The binder covers a patch of a DUF4176 domain-containing protein from Bacillaceae where loops rich in charged residues surround a few strand residues and a short stretch of helix. It is a 126-residue nanobody, and it meets this surface mostly through its CDR3 loop.

Target sequence: MKKYLPIGSVVLLKGGEKRIMIYGRQQKELRSDKIWNYIACLYPEGNLSEDYMYLFNQDQIERVYFVGF

Starting nanobody: QVQLQESGGGLVQAGGSLRLSCAASGGTIDDLTVAWFRQAPGKAREFAAGINYDGSSTDYEDSVKGRFTISRDNAKNTMYLQMNSLKPEDTAVYYCAAEFQRLRRDFSRQELYDYWGKGTQVTVSS

The two are predicted to dock like this:
């Protein structure tokens, strides 16, 4: 069973240039059946707006900079 | 990483139709939002059409609504833009683009797109 990264982890997505910090797991979109492995905000900027709240899955992660507590 | 390549551009008479294709390679578009932007000569690049990762949500710039249709075939790793009732003002370089899924859905913010194709020319003669 694949272990998900904990909340607080900081990652880079494949093809992305910005670090993002995971603040939710198993995220369901409103009015959708899809469950995303993660939701994240920009690091270190934080939750600036919904434009920068990323929804993604484990296979999109390029690099882990920090594993949360 | 995902690379995008447009095709299907060309010269067409006003009132005609074209279908643009955007093929992805080096990765999939399955979990990505994809869109078409266009740039007319001497003008800023502008949003034309966008579609979310599973095709359930679409949006169009007002000037193309009802004439253009965006679609995707995730099994073929390809996105399409069907352009009907073409007008001379539709003349532009058309770019396909893709971005990571975001909580707020605003397809038109070009600064948020992570991947871009090189563009394909569409010329509509009067």
């Amino acid at each position: 069973m694949k272990k998900y990264l904990p909340i607080g982890s900081v990652v880079l997505l494949k093809g992305g240039e910005k670090r993002i910090m995971i603040y939710g797991r198993q995220q369901k979109e409103l009015r959708s059946d899809k469950i995303w492995n993660y939701i994240a905000c920009l690091y270190p900027e934080g939750n600036l707006s919904e434009d920068y709240m990323y929804l993604f899955n484990q296979d999109q992660i390029e690099r882990v900079y920090f594993v949360g507590f | 990483q995902v690379q995008l390549q447009e095709s299907g551009g060309g010269l067409v008479q006003a009132g005609g139709s074209l279908r643009l294709s955007c093929a992805a390679s080096g990765g999939t578009i399955d979990d990505l939002t994809v869109a078409w932007f266009r740039q007319a000569p001497g003008k800023a690049r502008e949003f034309a059409a966008g579609i979310n990762y599973d095709g359930s949500s679409t949006d169009y710039e007002d000037s193309v609504k009802g004439r253009f249709t965006i679609s995707r075939d995730n099994a073929k790793n390809t996105m399409y833009l069907q352009m009907n009732s073409l007008k001379p003002e539709d003349t532009a370089v058309y770019y396909c683009a893709a971005e990571f899924q975001r909580l707020r859905r605003d397809f038109s913010r070009q600064e948020l797109y992570d991947y871009w194709g090189k563009g394909t020319q569409v010329t509509v003669s009067s």

Every structure and binding effect here comes from computation, not experiment. Residues are numbered sequentially along each chain, with no antibody numbering scheme. Swaps are always in the binder, and each variant is compared with its parent, the best design up to that point.

R109 in CDR3 forms a salt bridge with target D51. Is the R109K variant predicted to be the better binder?

Prediction: No, the two are comparable, and the parent stays. Lysine keeps the salt bridge, and binder L112 gains contact with D51. Either positive side chain seems able to serve this acidic loop residue.

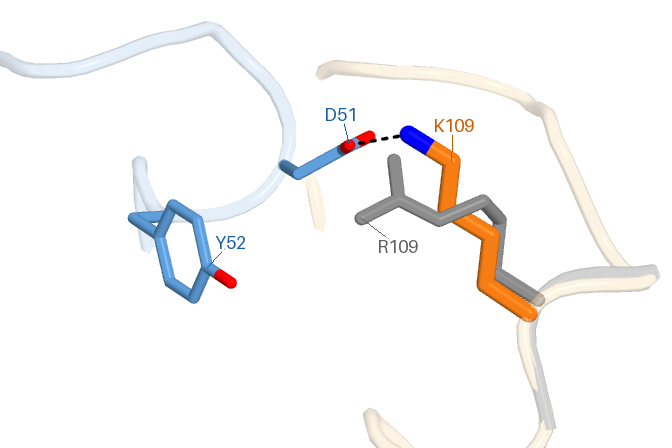
R109K beside target D51 and Y52, with the old side chain in gray, the new one in orange and target residues in blue. Only one of the repeated predictions is pictured each time, with dashes for its possible hydrogen bonds; a bond that most other predictions lack is treated as absent in the text.

In CDR3, L103 rests against target E50 and M53 and pairs backbones with M53, while L112 touches target Y52. Is the L103F and L112D variant worse at binding than the parent?

Prediction: Yes, worse, and it is dropped. The complex cannot be modelled with confidence, so its contacts are unknown. Crowding by the ring or a new acid near target D51 could be responsible.

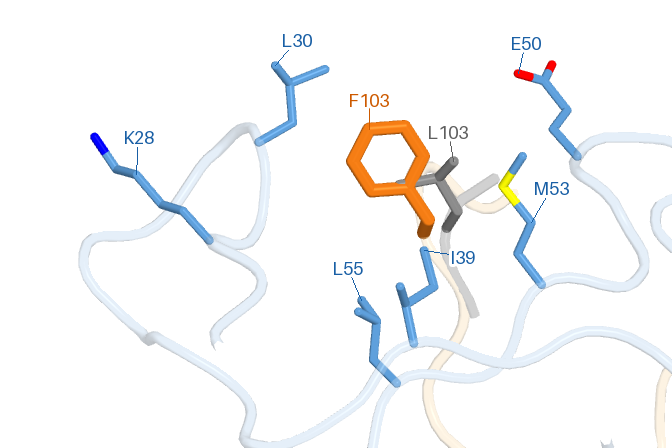
L103F with target L30, I39, E50, M53 and L55.

F100 in CDR3 leans on L13, a strand residue of the target. Is F100H affinity-enhancing, affinity-reducing or neutral?

Prediction: Strongly enhancing, and this variant becomes the parent. Histidine keeps the L13 contact, reaches target Y54, and hydrogen-bonds to target Q60 and the backbone of K14, although binder R102 loses its bond to Y54. The site probably rewards a ring that can also satisfy the polar groups around the leucine.

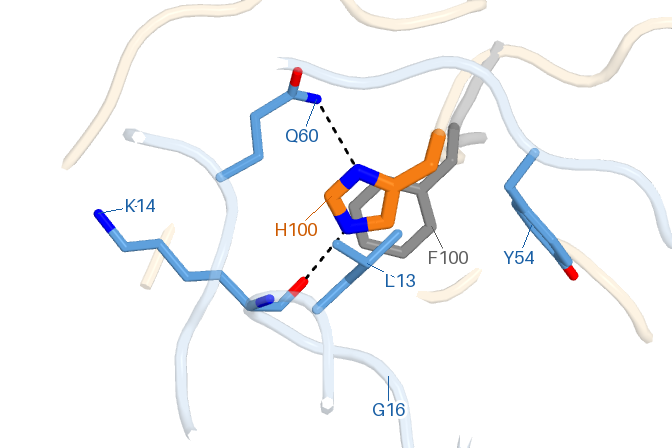
F100H with target L13, K14, Y54 and Q60.

E99 in CDR3 has no lasting target contact, and R109 now bonds to both D51 and Y52 of the target. True or false: E99R with R109K weakens binding.

Prediction: False, binding strengthens, and both swaps are carried forward. K109 keeps the D51 salt bridge, and binder Q101 gains a hydrogen bond to target E29. The earlier neutral result for R109K hints at E99R, but that test used another parent, and R99 makes no steady contact that would explain the gain.

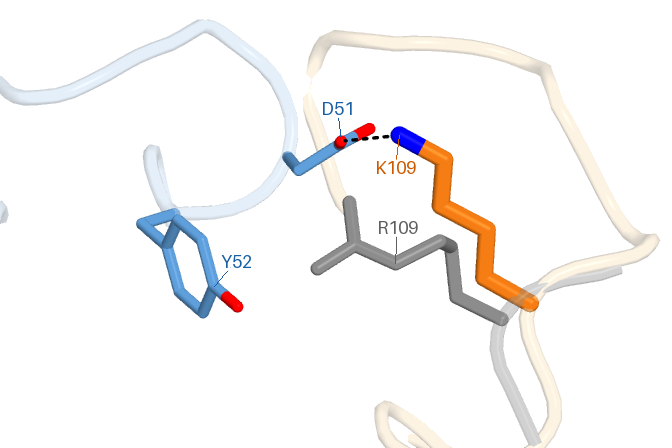
R109K with target D51 and Y52.

L103 still lies against target E50 and M53. Would L103E be worth adopting for binding?

Prediction: Not especially; binding hardly changes, and leucine stays. Glutamate preserves the backbone pairing with M53, touches target L30 and L55, and adds hydrogen bonds involving L30 and R31. These gains may be offset by the cost of placing an acid beside E50.

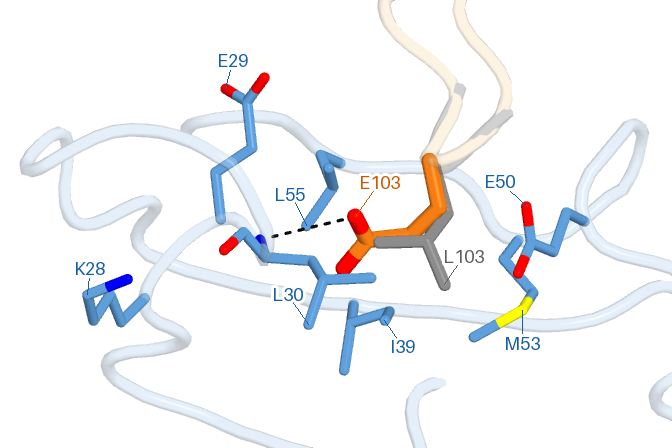
L103E with target E29, L30, E50, M53 and L55.

In CDR3, R105 forms a salt bridge with target E29, and L112 touches target D51 and Y52. With R105P and L112I, is binding stronger or weaker?

Prediction: Weaker, so neither is kept. Proline makes no lasting contact, and isoleucine keeps only Y52. Binder R104 trades its backbone bond to target E50 for a salt bridge, which suggests that the loop shifts, though either swap could be the cause.

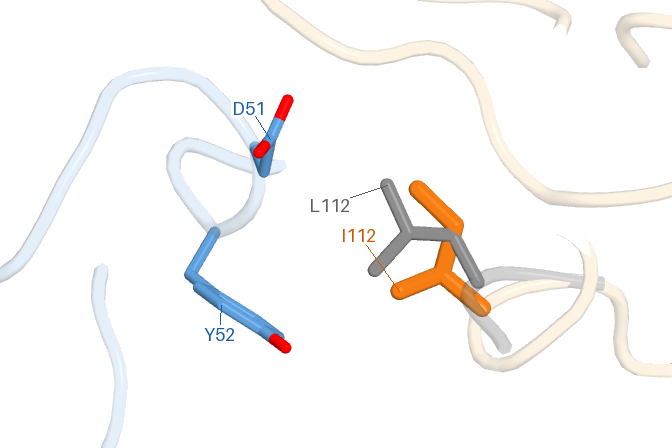
L112I with target D51 and Y52.

R102 in CDR3 lies along target D51 and Y54 and hydrogen-bonds to the backbone of D51. Is the R102G variant predicted to bind better?

Prediction: No, far worse, and arginine stays. Glycine only grazes target M53 and L55, and binder Q101 and R104 lose hydrogen bonds to target E29 and E50. The side chain at 102 probably steadies this whole stretch of CDR3.

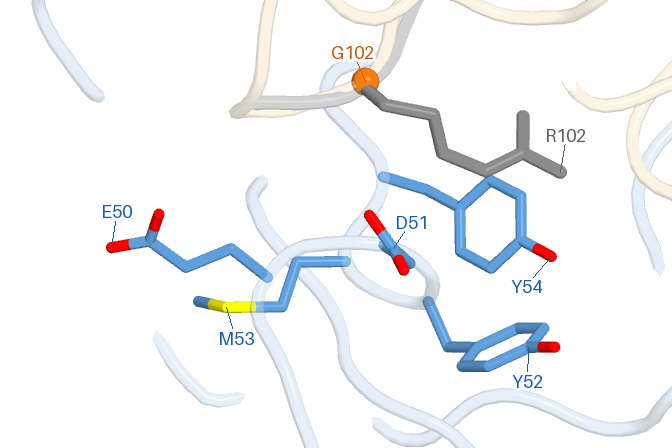
R102G with target D51, M53 and Y54.

D31 in CDR1 forms a salt bridge with target K34, bonds to N57 and touches W36, close to the like-charged D59. H100 sits among target L13, K14 and Q60. Does the D31E and H100R variant bind worse than the parent?

Prediction: Yes, far worse, and it is discarded. No reliable placement of the binder emerges. Both swaps lengthen side chains that already have partners, so either might overshoot.

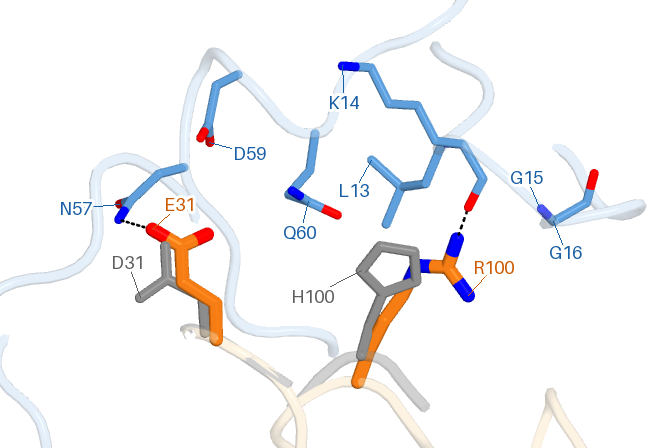
D31E and H100R with target L13, K14, N57, D59 and Q60.

L32 in CDR1 just brushes target Q60, and R102 holds the D51 backbone. How would you classify L32R with R102Y: affinity-enhancing, reducing or neutral?

Prediction: Sharply reducing, so the parent stands. The modelled complex is too uncertain to show contacts, and this variant cannot divide the blame between the swaps.

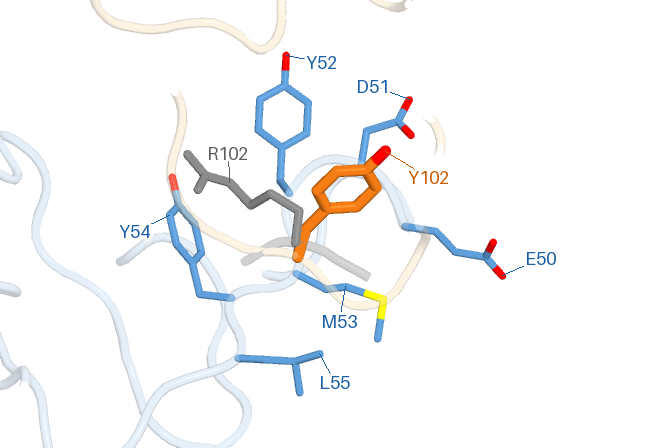
R102Y with target D51, Y52, M53 and Y54.

Binder Y53, in CDR2, hydrogen-bonds to target E29 and S32 and lies against K34 and W36. L103 contacts target E50 and M53. True or false: Y53N with L103I makes a weaker binder.

Prediction: True, much weaker, and both are rejected. Asparagine retains only W36, apparently too short to span the loop as tyrosine does. Isoleucine adds contact with target I39 and L55, but binder R104 loses its backbone bond to E50, so either swap may contribute.

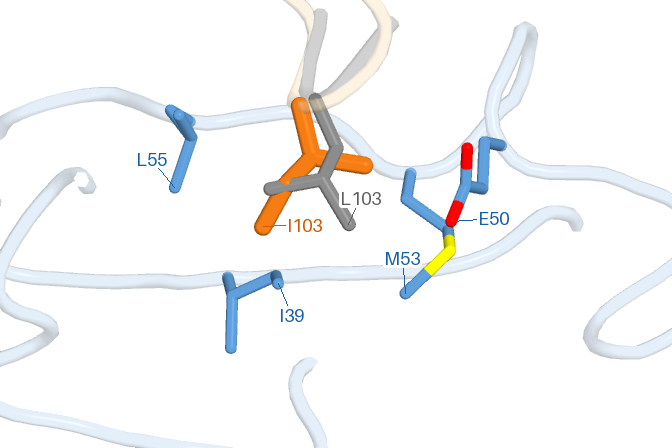
L103I with target I39, E50, M53 and L55.

H100 bonds to target K14 and Q60, and K109 pairs with target D51. Would H100F with K109E be worth keeping?

Prediction: No, binding declines steeply. Phenylalanine touches target L13 and Y54 but forms neither hydrogen bond, and glutamate loses hold of D51. The reversal at 100 fits the earlier gain from histidine, while the cost of the charge flip is not isolated.

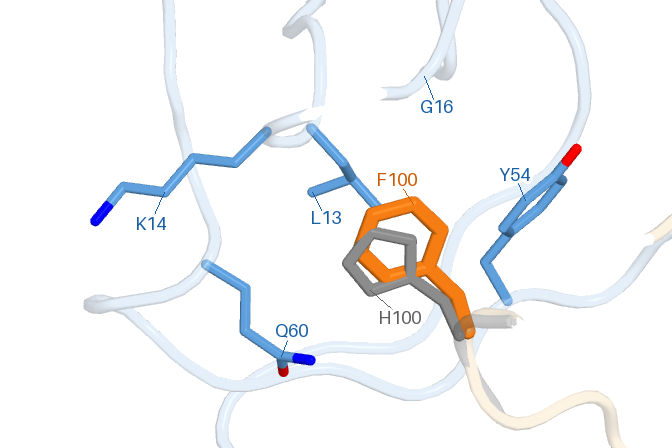
H100F with target L13, K14, Y54 and Q60.

In CDR3, R104 pairs backbones with target E50 and forms a salt bridge with D51, while Y115 bonds to the backbone of target K14 and G15. Which word fits binding with R104G and Y115F: stronger or weaker?

Prediction: Stronger, and this is the new parent. Glycine keeps the E50 backbone bond, and phenylalanine lies against K14 and G15. Several polar contacts disappear, including the salt bridge from binder R105 to target E29, so the contacts do not explain the gain, and neither swap can claim it alone.

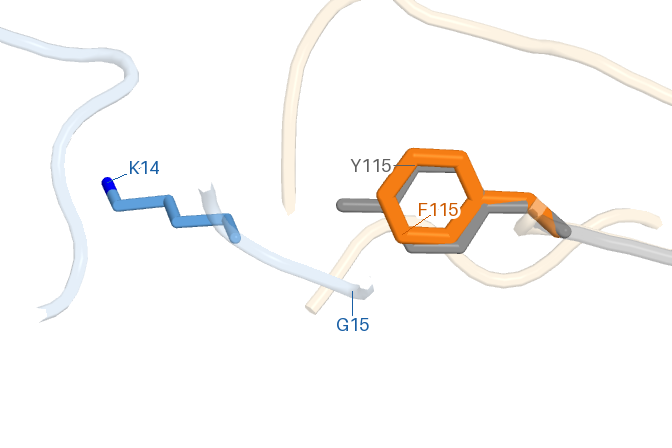
Y115F with target K14 and G15.

D114 in CDR3 rests against G15 in a target loop. Is the D114G variant predicted to be the better binder?

Prediction: No, worse, and aspartate stays. Glycine makes only faint contact with G15. Removing the side chain probably costs surface contact and may loosen the end of CDR3.

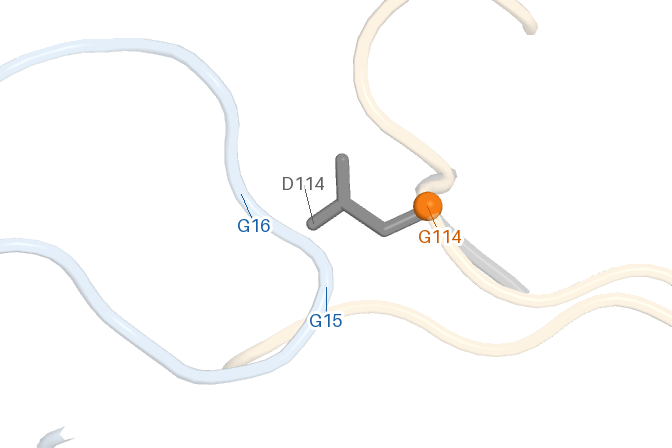
D114G with target G15 and G16.

L103, still against target E50 and M53, now has G104 as its neighbour. On this parent, does L103E make binding worse?

Prediction: No, better, and it is carried forward. Glutamate again bonds to target L30 and R31, but now also touches E29 and pairs backbones with E50 as well as M53. Binder R105 gains contact with R31. Since the swap was neutral before, the intervening changes seem to matter, perhaps because glycine next door lets the loop settle.

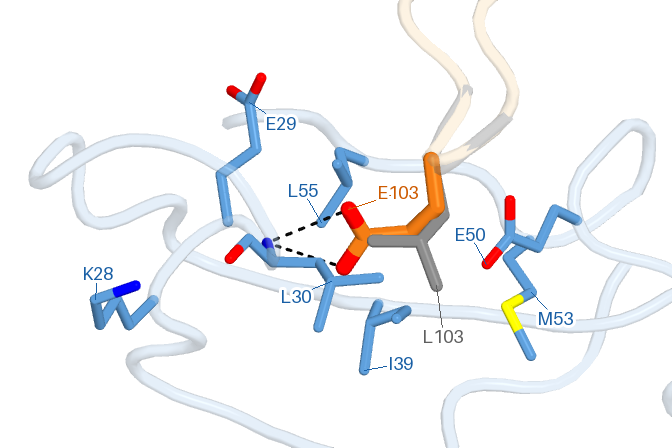
L103E with target E29, L30, E50, M53 and L55.

G104 meets target E50 through a backbone hydrogen bond. Is G104D affinity-enhancing, affinity-reducing or neutral?

Prediction: Strongly reducing, so glycine remains. Aspartate touches E50 but loses the backbone bond and sits near the negative charge of target D51. Binder E103 also lets go of target E29 and L30. Repulsion probably pushes the loop out of place.

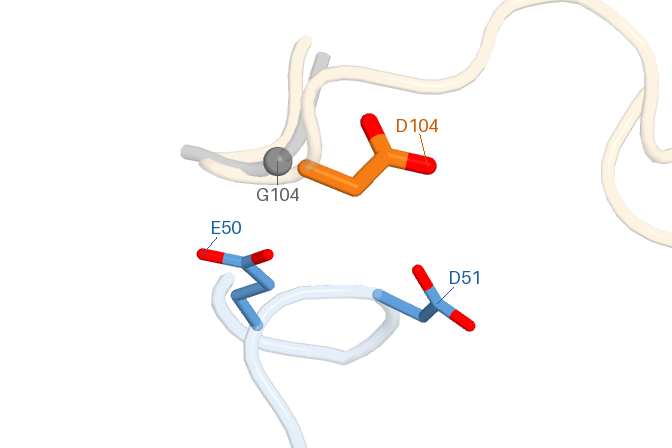
G104D with target E50 and D51.

In this parent, R102 hydrogen-bonds to target Y54 as well as the D51 backbone. True or false: R102Y alone weakens binding.

Prediction: True, and it is not kept. Tyrosine touches D51 but makes neither bond. Binder R99 picks up the D51 backbone, while binder D31 and Y53 lose bonds to target N57 and S32. The rigid ring seems unable to reproduce arginine's polar contacts.

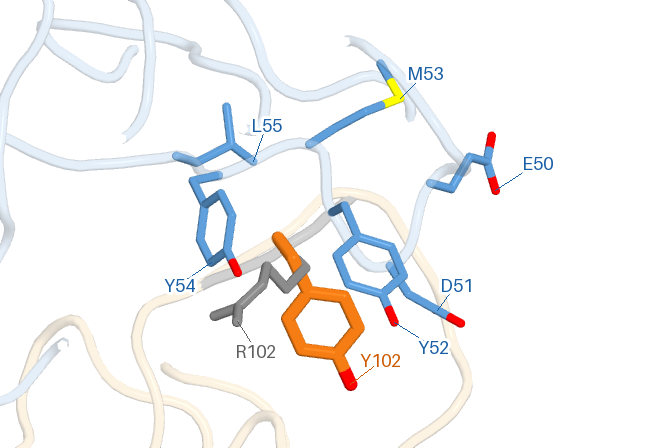
R102Y with target D51, Y52 and Y54.

Binder Y53 spans target E29, S32, K34 and W36, and R102 bonds to target D51 and Y54. Would Y53D with R102L be worth adopting?

Prediction: No, binding declines. Aspartate gains a salt bridge with K34, but loses tyrosine's hydrogen bonds and lies near the acidic E29. Leucine touches target D51, Y52 and Y54 without bonding to them. Either loss could account for the result.

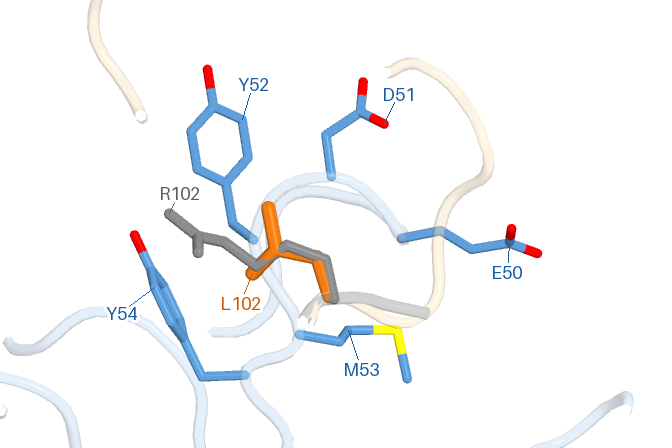
R102L with target D51, Y52 and Y54.

In CDR3, Q101 bonds to target E29, touches W36 and pairs backbones with L55, while F115 covers target K14 and G15. Is the Q101Y and F115H variant the stronger or the weaker binder?

Prediction: The weaker, and the parent is retained. Tyrosine keeps the backbone pairing but loses the E29 bond, and histidine only skims K14 and G15. Binder Y53 also loses its bond to target S32. The swaps' effects cannot be separated.

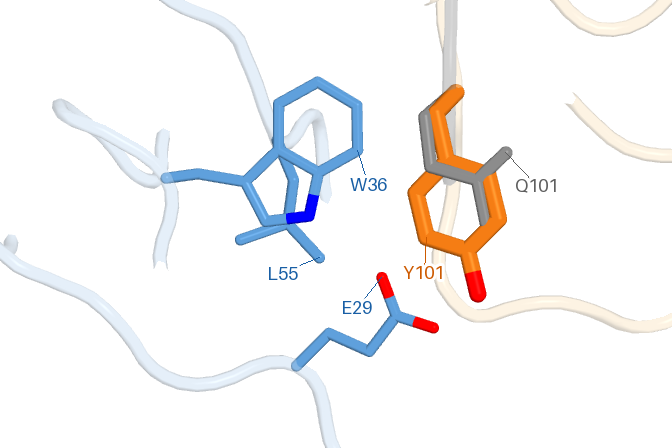
Q101Y with target E29, W36 and L55.

R102 still bonds to the backbone of target D51 and to Y54. Is the R102N variant predicted to bind better?

Prediction: No, comparably, so arginine stays. Asparagine gives up Y54 but keeps the hydrogen bond to the D51 backbone, which glycine, tyrosine and leucine all lack. That bond therefore seems to matter more than length or positive charge.

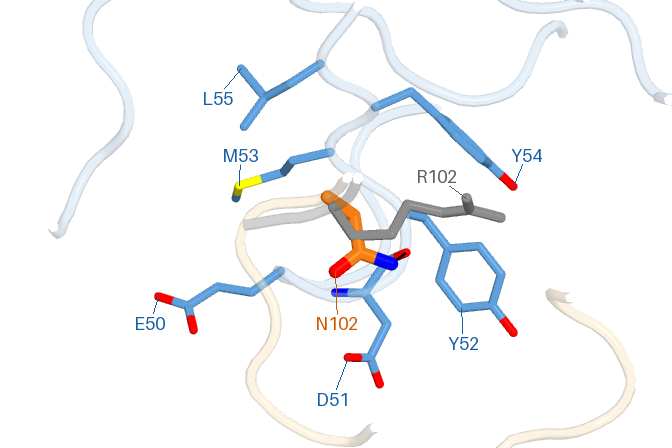
R102N with target D51, Y52 and Y54.

The best design overall carries E99R, F100H, L103E, R104G, R109K and Y115F. It is predicted to bind far better than the starting nanobody, and its interface is modelled with confidence.

Final nanobody: QVQLQESGGGLVQAGGSLRLSCAASGGTIDDLTVAWFRQAPGKAREFAAGINYDGSSTDYEDSVKGRFTISRDNAKNTMYLQMNSLKPEDTAVYYCAARHQREGRDFSKQELYDFWGKGTQVTVSS

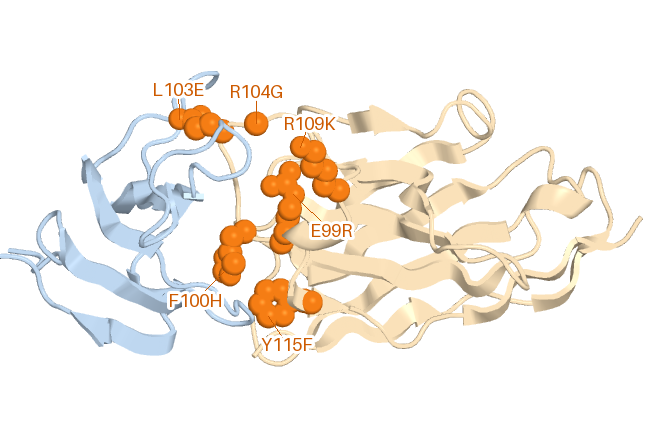
The final complex, with the target in pale blue, the binder in pale orange and side chains that differ from the start as orange spheres.

The predictions favor a CDR3 whose backbone at 101, 103 and 104 pairs with target L55, M53 and E50. Position 100 does best with histidine, which touches target L13 while bonding to K14 and Q60. Position 102 wants a hydrogen-bond donor for the D51 backbone, either arginine or asparagine. Glutamate at 103 is favored in the design that has glycine at 104, and arginine and lysine serve about equally at 109, opposite target D51.

Around that core, the favored design keeps D31 and Y53 against target K34 and W36, and D114 and F115 over target G15, although of these only D114 is tested alone. The predictions argue against an acid at 104, glycine at 102 or 114, and tyrosine at 102. Less certainly, because these swaps come paired with others, they discourage an acid at 109 or 112 near target D51, proline at 105 and a smaller side chain at 53.